Q: A tryptophan sits beside a histidine and near a proline at this site on the target, an AlpA family phage regulatory protein from Enterobacteriaceae. What does a minibinder need to fit there?

The target sequence is MTPEFISLDQAAAHFGISRSSIYNARRWHRPLFPRPVSLSIDRKHEYRFAELSEFLQNVAGDLLAKANAKREAAK

The starting binder is SREEMRRIIIRIIEELIEFAEKHGLSDRMFFPLRLYKKVVQDPEVTLEDVAESLYNLAKQMVEQAKEKAKANQ

A: Each step tests substitutions in the current lead, the best binder so far. All structures and binding effects here come from computation, not measurement.

Q: Binder Asn56, in helix 3, rests against the target's Trp28. What does p.Asn56His do?

A: It is predicted to boost binding greatly and is carried forward. His56 keeps that contact, its ring probably suiting the flat indole better than an amide does. Binder Leu57 also reaches target His29, and binder Arg28 settles against target Gly61 and Asp62.

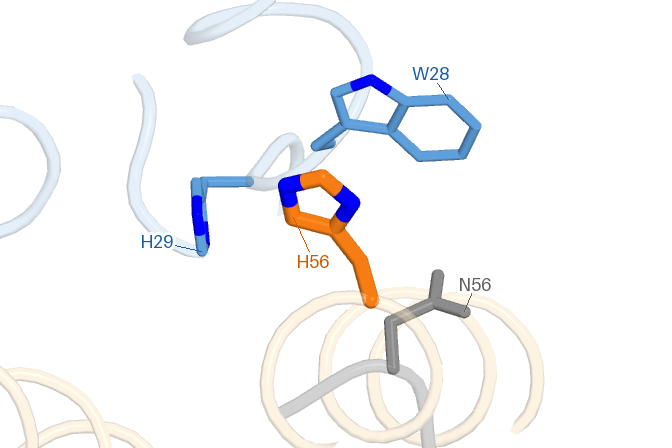
The p.Asn56His substitution near Trp28 and His29, with the old side chain gray, the new one orange and target residues blue. In every panel, a dashed line is a polar contact in that particular model; only those that persist from model to model count as bonds in the text.

Q: Next come p.Phe31Asn, in helix 2, and p.Val62Ile, in helix 3. Phe31 grazes target Asn58, while Val62 has no steady partner on the target.

A: The pair is predicted to stabilize the complex greatly, and both join the current lead. Asn31 still only grazes Asn58 and Ile62 finds no lasting partner, so the contacts neither explain the gain nor assign it.

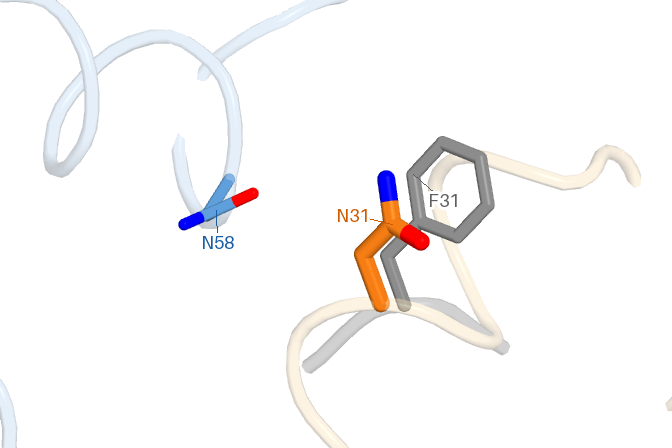
The p.Phe31Asn substitution beside target Asn58.

Q: Binder Pro32, in helix 2, only brushes target Asn58. How does p.Pro32Trp fare?

A: It is predicted to diminish binding and is dropped. Trp32 lies against target His29 and Val59 and hydrogen-bonds to the Asn58 backbone, but binder Arg28 loses its packing against Gly61 and Asp62. The bulky ring may gain its contacts at a neighbor's expense.

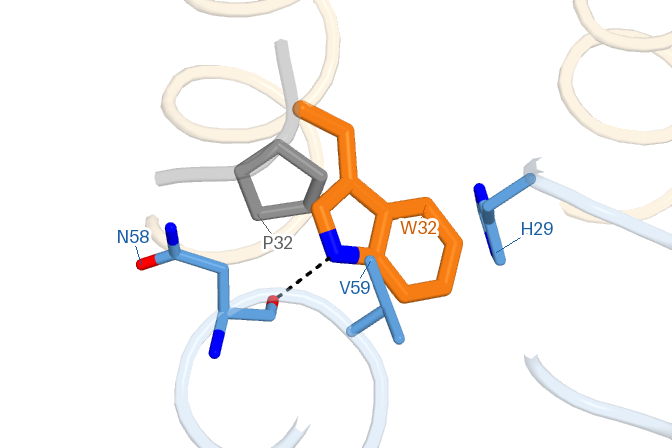
The p.Pro32Trp substitution with target His29, Asn58 and Val59.

Q: What about p.Asp49Ser, where helix 3 leans on target Pro31?

A: Predicted binding is essentially unchanged, so Asp49 stays. Serine just skims target Arg30 and Pro31, suggesting that the aspartate's charge and packing contribute little.

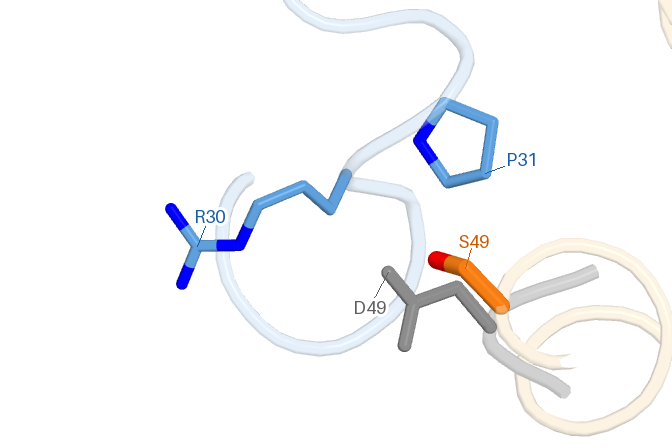
The p.Asp49Ser substitution near target Arg30 and Pro31.

Q: Now p.Arg28Glu, p.Tyr36Phe and p.His56Asp come together. Arg28 forms a salt bridge with target Asp62, and His56 touches Trp28. Tyr36, in helix 2, hydrogen-bonds to target His29 and covers Pro31 and Leu32.

A: This set is predicted to destabilize the complex severely and is discarded. The binder shifts, Glu28 faces the like charge of Asp62, Phe36 keeps only Leu32, and Asp56 leaves Trp28. Any of these could matter, and a new salt bridge from binder Lys38 to target Glu54 apparently cannot compensate.

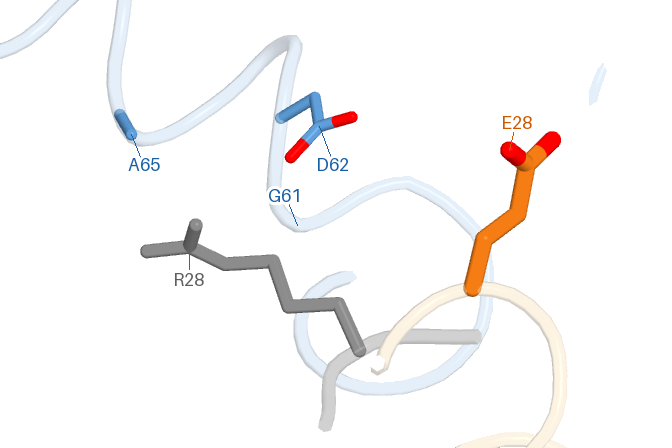
The p.Arg28Glu substitution with target Gly61, Asp62 and Ala65.

Q: And p.Glu21Arg, p.Arg28Lys and p.Pro32Ile? Glu21, in helix 1, has no steady target contact, Arg28 pairs with Asp62, and Pro32 brushes Asn58.

A: Together they are predicted to boost binding, giving a new current lead. Lys28 preserves the salt bridge, Ile32 lightly touches target His29, Asn58 and Val59, and Arg21 finds no partner. Binder Val39 also rests on Pro31. Isoleucine may suit the helix and nearby surface better than proline, but its share is not isolated.

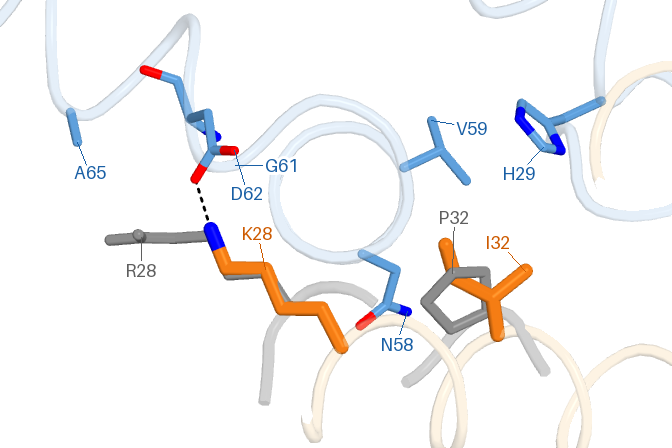
The p.Arg28Lys and p.Pro32Ile substitutions with target His29, Asn58, Val59, Gly61, Asp62 and Ala65.

Q: Binder Val50, in helix 3, sits against target Pro31. What follows from p.Val50Phe?

A: The complex is predicted to be about as stable, and valine is retained. Phe50 still meets Pro31, and contacts appear elsewhere with target Trp28, Arg30 and Arg35. The position seems to tolerate extra bulk without rewarding it.

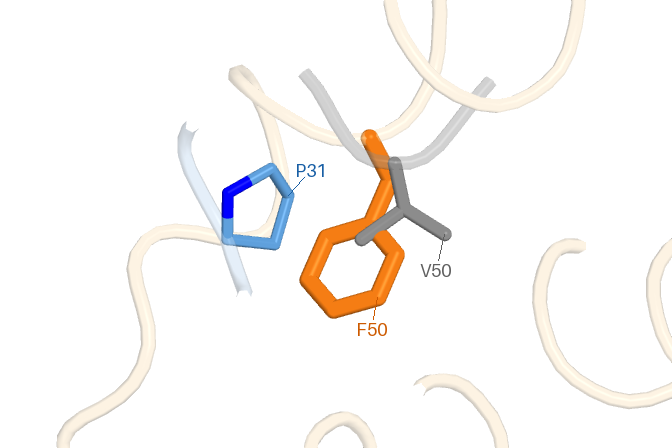
The p.Val50Phe substitution beside target Pro31.

Q: What happens with p.Tyr36Ile, at the tyrosine spanning target His29, Pro31 and Leu32?

A: It is predicted to diminish binding sharply, so Tyr36 remains. No reliable bound arrangement emerges. Isoleucine lacks both the ring's reach and the hydroxyl, which plausibly anchor the binder together.

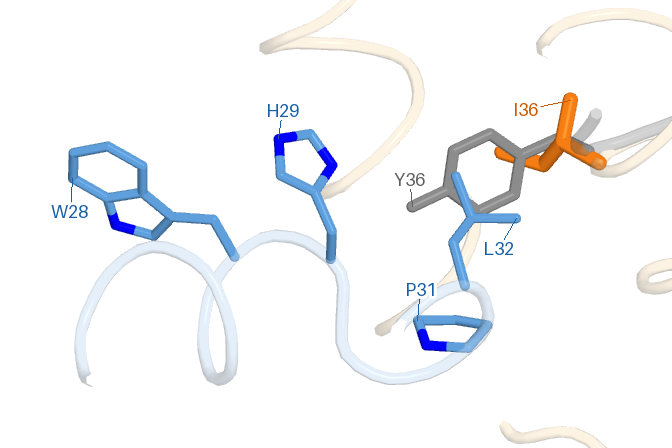
The p.Tyr36Ile substitution with target Trp28, His29, Pro31 and Leu32.

Q: Consider p.Glu44Ile with p.Ser53Met. Glu44, in a loop, grazes target Arg35, and Ser53, in helix 3, hydrogen-bonds to the backbone of target Trp28.

A: These are predicted to destabilize the complex greatly, and neither is kept. The binder's placement becomes uncertain. Methionine cannot replace serine's hydroxyl and may crowd the backbone, though the loop substitution could contribute.

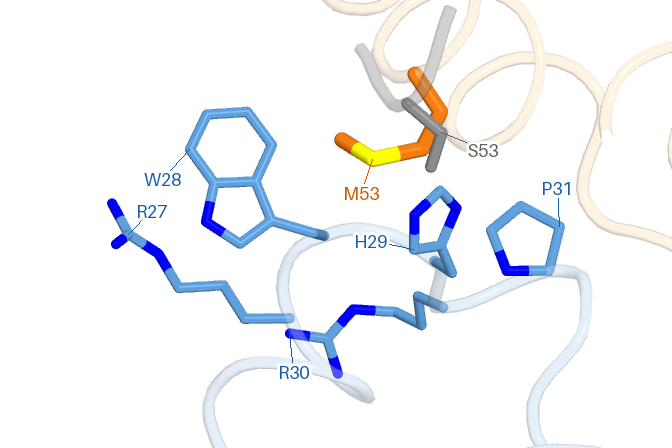
The p.Ser53Met substitution with target Arg27 through Pro31.

Q: How about p.Tyr36Leu plus p.His56Val, replacing the rings that meet target His29 and Trp28, respectively?

A: The pair is predicted to diminish binding steeply and is set aside. Leu36 still covers Pro31 and Leu32, and Val56 touches Trp28. His29 now hydrogen-bonds to binder Ser53 instead of position 36, and the Lys28 salt bridge disappears. Nonpolar contact alone seems a poor replacement for one or both rings.

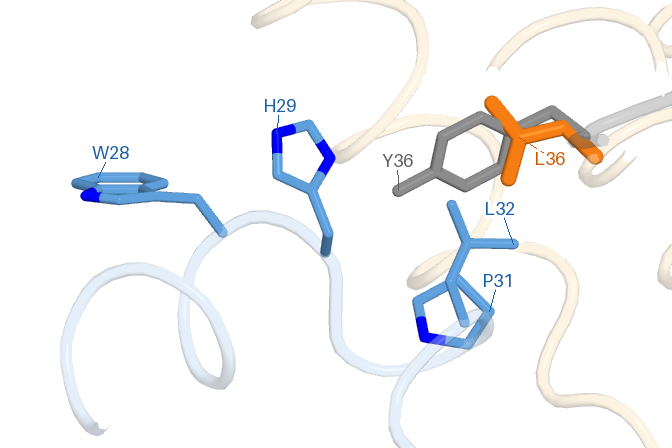
The p.Tyr36Leu substitution with target Trp28, His29, Pro31 and Leu32.

Q: Binder Lys28 pairs with Asp62, and His56 lies on Trp28. What do p.Lys28Glu and p.His56Asp bring?

A: They are predicted to destabilize the complex markedly, leaving the current lead in place. Asp56 still touches Trp28, and binder Asn31 gains a hydrogen bond to Asn58, but Glu28 sits near Asp62. Repulsion is a likely cost, inseparable here from the loss of histidine.

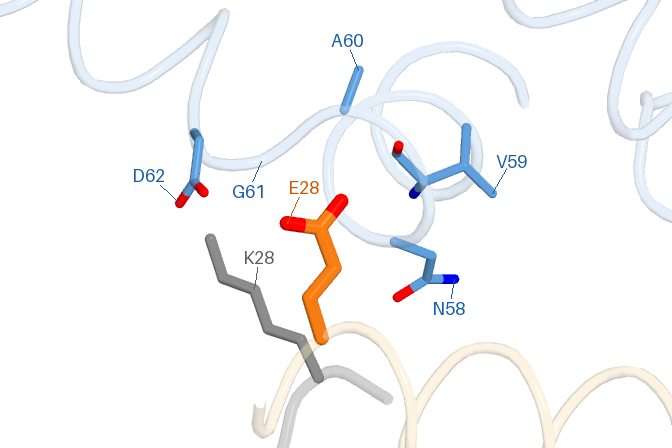
The p.Lys28Glu substitution with target Asn58 through Asp62.

Q: Then p.Leu35Ser and p.Val45Ile? Leu35, in helix 2, nestles against target Leu32 and Asn58, while Val45, in the loop, skims Pro31.

A: This combination is predicted to diminish binding substantially and goes no further. Ile45 presses on Pro31, but Ser35 keeps only Leu32. The Lys28 salt bridge and binder Val39's contact with Pro31 vanish too. A small polar residue may leave leucine's space underfilled.

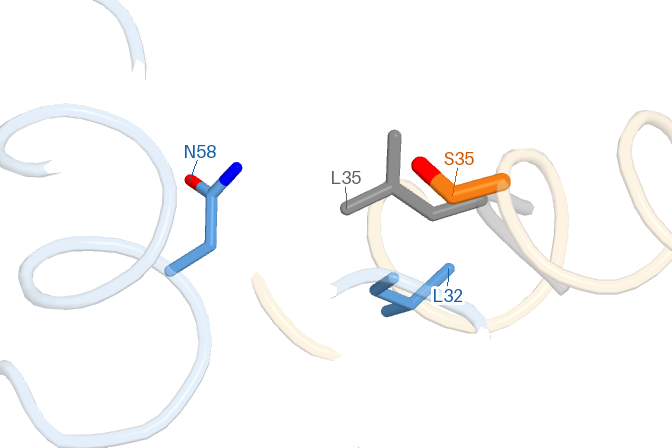
The p.Leu35Ser substitution with target Leu32 and Asn58.

Q: Binder Ile32 has only light contact with target His29, Asn58 and Val59. What does p.Ile32Thr do?

A: It is predicted to destabilize the complex greatly, so isoleucine stays. Thr32 skims target Leu32, Asn58 and Val59, and binder Leu35 loses Asn58. The smaller, more polar side chain may support the surrounding packing less well.

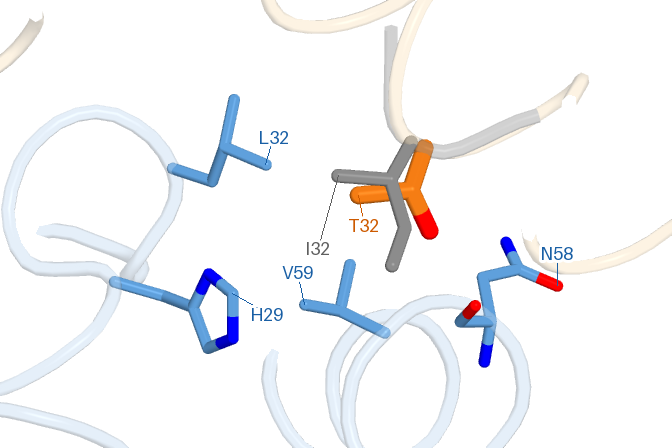
The p.Ile32Thr substitution with target His29, Leu32, Asn58 and Val59.

Q: What of p.Lys28Arg, p.Leu35Tyr and p.Asp49Ala? The old residues meet target Asp62, Leu32 with Asn58, and Pro31, respectively.

A: The trio is predicted to diminish binding heavily and is not adopted. Arg28 keeps the salt bridge, Ala49 grazes Pro31, and Tyr35 adds contact with target Val59 and hydrogen bonds to Glu54 and Asn58. These richer contacts do not explain the loss. Since arginine served earlier leads and position 49 tolerates serine, tyrosine's bulk is a suspect, though unproven.

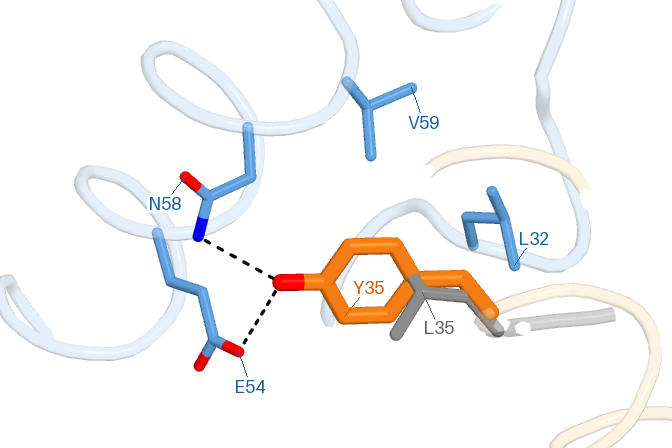
The p.Leu35Tyr substitution with target Leu32, Glu54, Asn58 and Val59.

Q: How does p.His56Pro fare, at the histidine lying on target Trp28?

A: It is predicted to destabilize the complex, and His56 is retained. Proline still touches Trp28, while target Pro31 trades binder Asp49 for Ser53. Proline has no aromatic face and may strain helix 3.

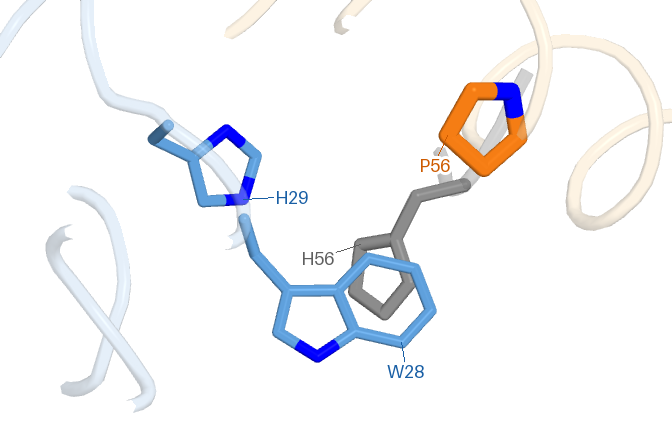
The p.His56Pro substitution with target Trp28 and His29.

Q: Take p.Val45Ala, p.Ser53Ala and p.His56Asp. Val45 skims target Pro31, Ser53 bonds to the Trp28 backbone, and His56 rests on that tryptophan.

A: Collectively they are predicted to diminish binding greatly, and none is kept. Ala45 has no steady contact, Ala53 meets Pro31 without the hydrogen bond, and Asp56 stays against Trp28. Weakening both holds on the tryptophan is a plausible cause.

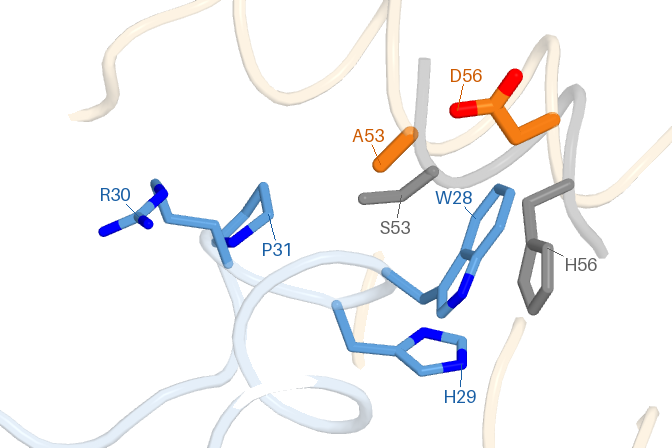
The p.Ser53Ala and p.His56Asp substitutions with target Trp28 through Pro31.

Q: And p.Ser53Glu alone, at the serine bonded to the target's Trp28 backbone?

A: It is predicted to destabilize the complex severely, so serine stays. The binder has no dependable modelled position. Glutamate is longer and charged, and this spot probably needs a small hydrogen-bonding group.

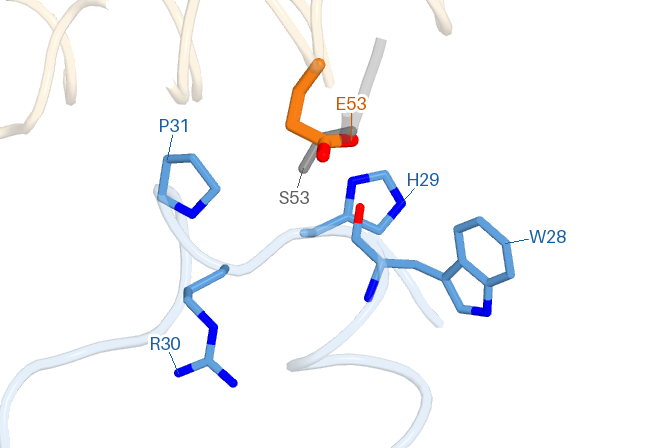
The p.Ser53Glu substitution with target Trp28 through Pro31.

Q: Which design is best overall?

A: The one combining p.Glu21Arg, p.Arg28Lys, p.Phe31Asn, p.Pro32Ile, p.Asn56His and p.Val62Ile. It is predicted to bind far better than the start, with a confidently modelled interface.

Its sequence is SREEMRRIIIRIIEELIEFARKHGLSDKMFNILRLYKKVVQDPEVTLEDVAESLYHLAKQMIEQAKEKAKANQ

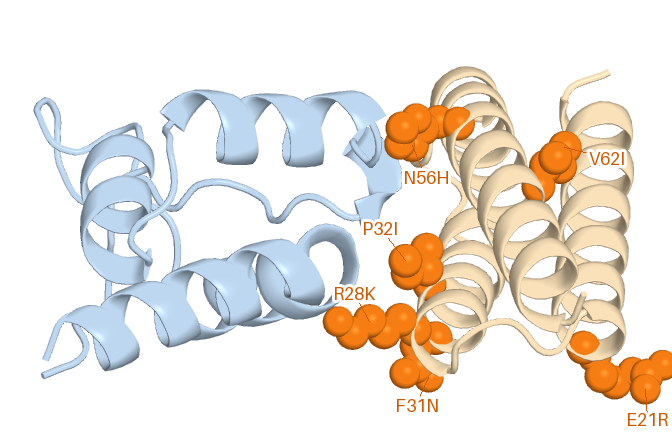
The final complex, with the target pale blue, the binder pale orange and side chains that differ from the start as orange spheres.

Q: What does this target want from a binder?

A: Around target Trp28, the predictions favor histidine at binder position 56 against the ring and serine at 53 bonding to the backbone. They favor tyrosine at 36, reaching target His29 while covering Pro31 and Leu32. Binder Leu35, Val39 and Val50 supply nonpolar packing around that proline and leucine, with isoleucine preferred nearby at 32 and a positive side chain at 28 facing target Asp62.

Binder positions 49 and 50 appear more forgiving. The predictions disfavor aliphatic replacements at 36, long side chains at 53, proline at 56, and tryptophan or threonine at 32. Acids at 28 and 56 and replacements for Leu35 also look unfavorable, though they appear only in combinations. Extra contacts alone do not reliably improve predicted binding.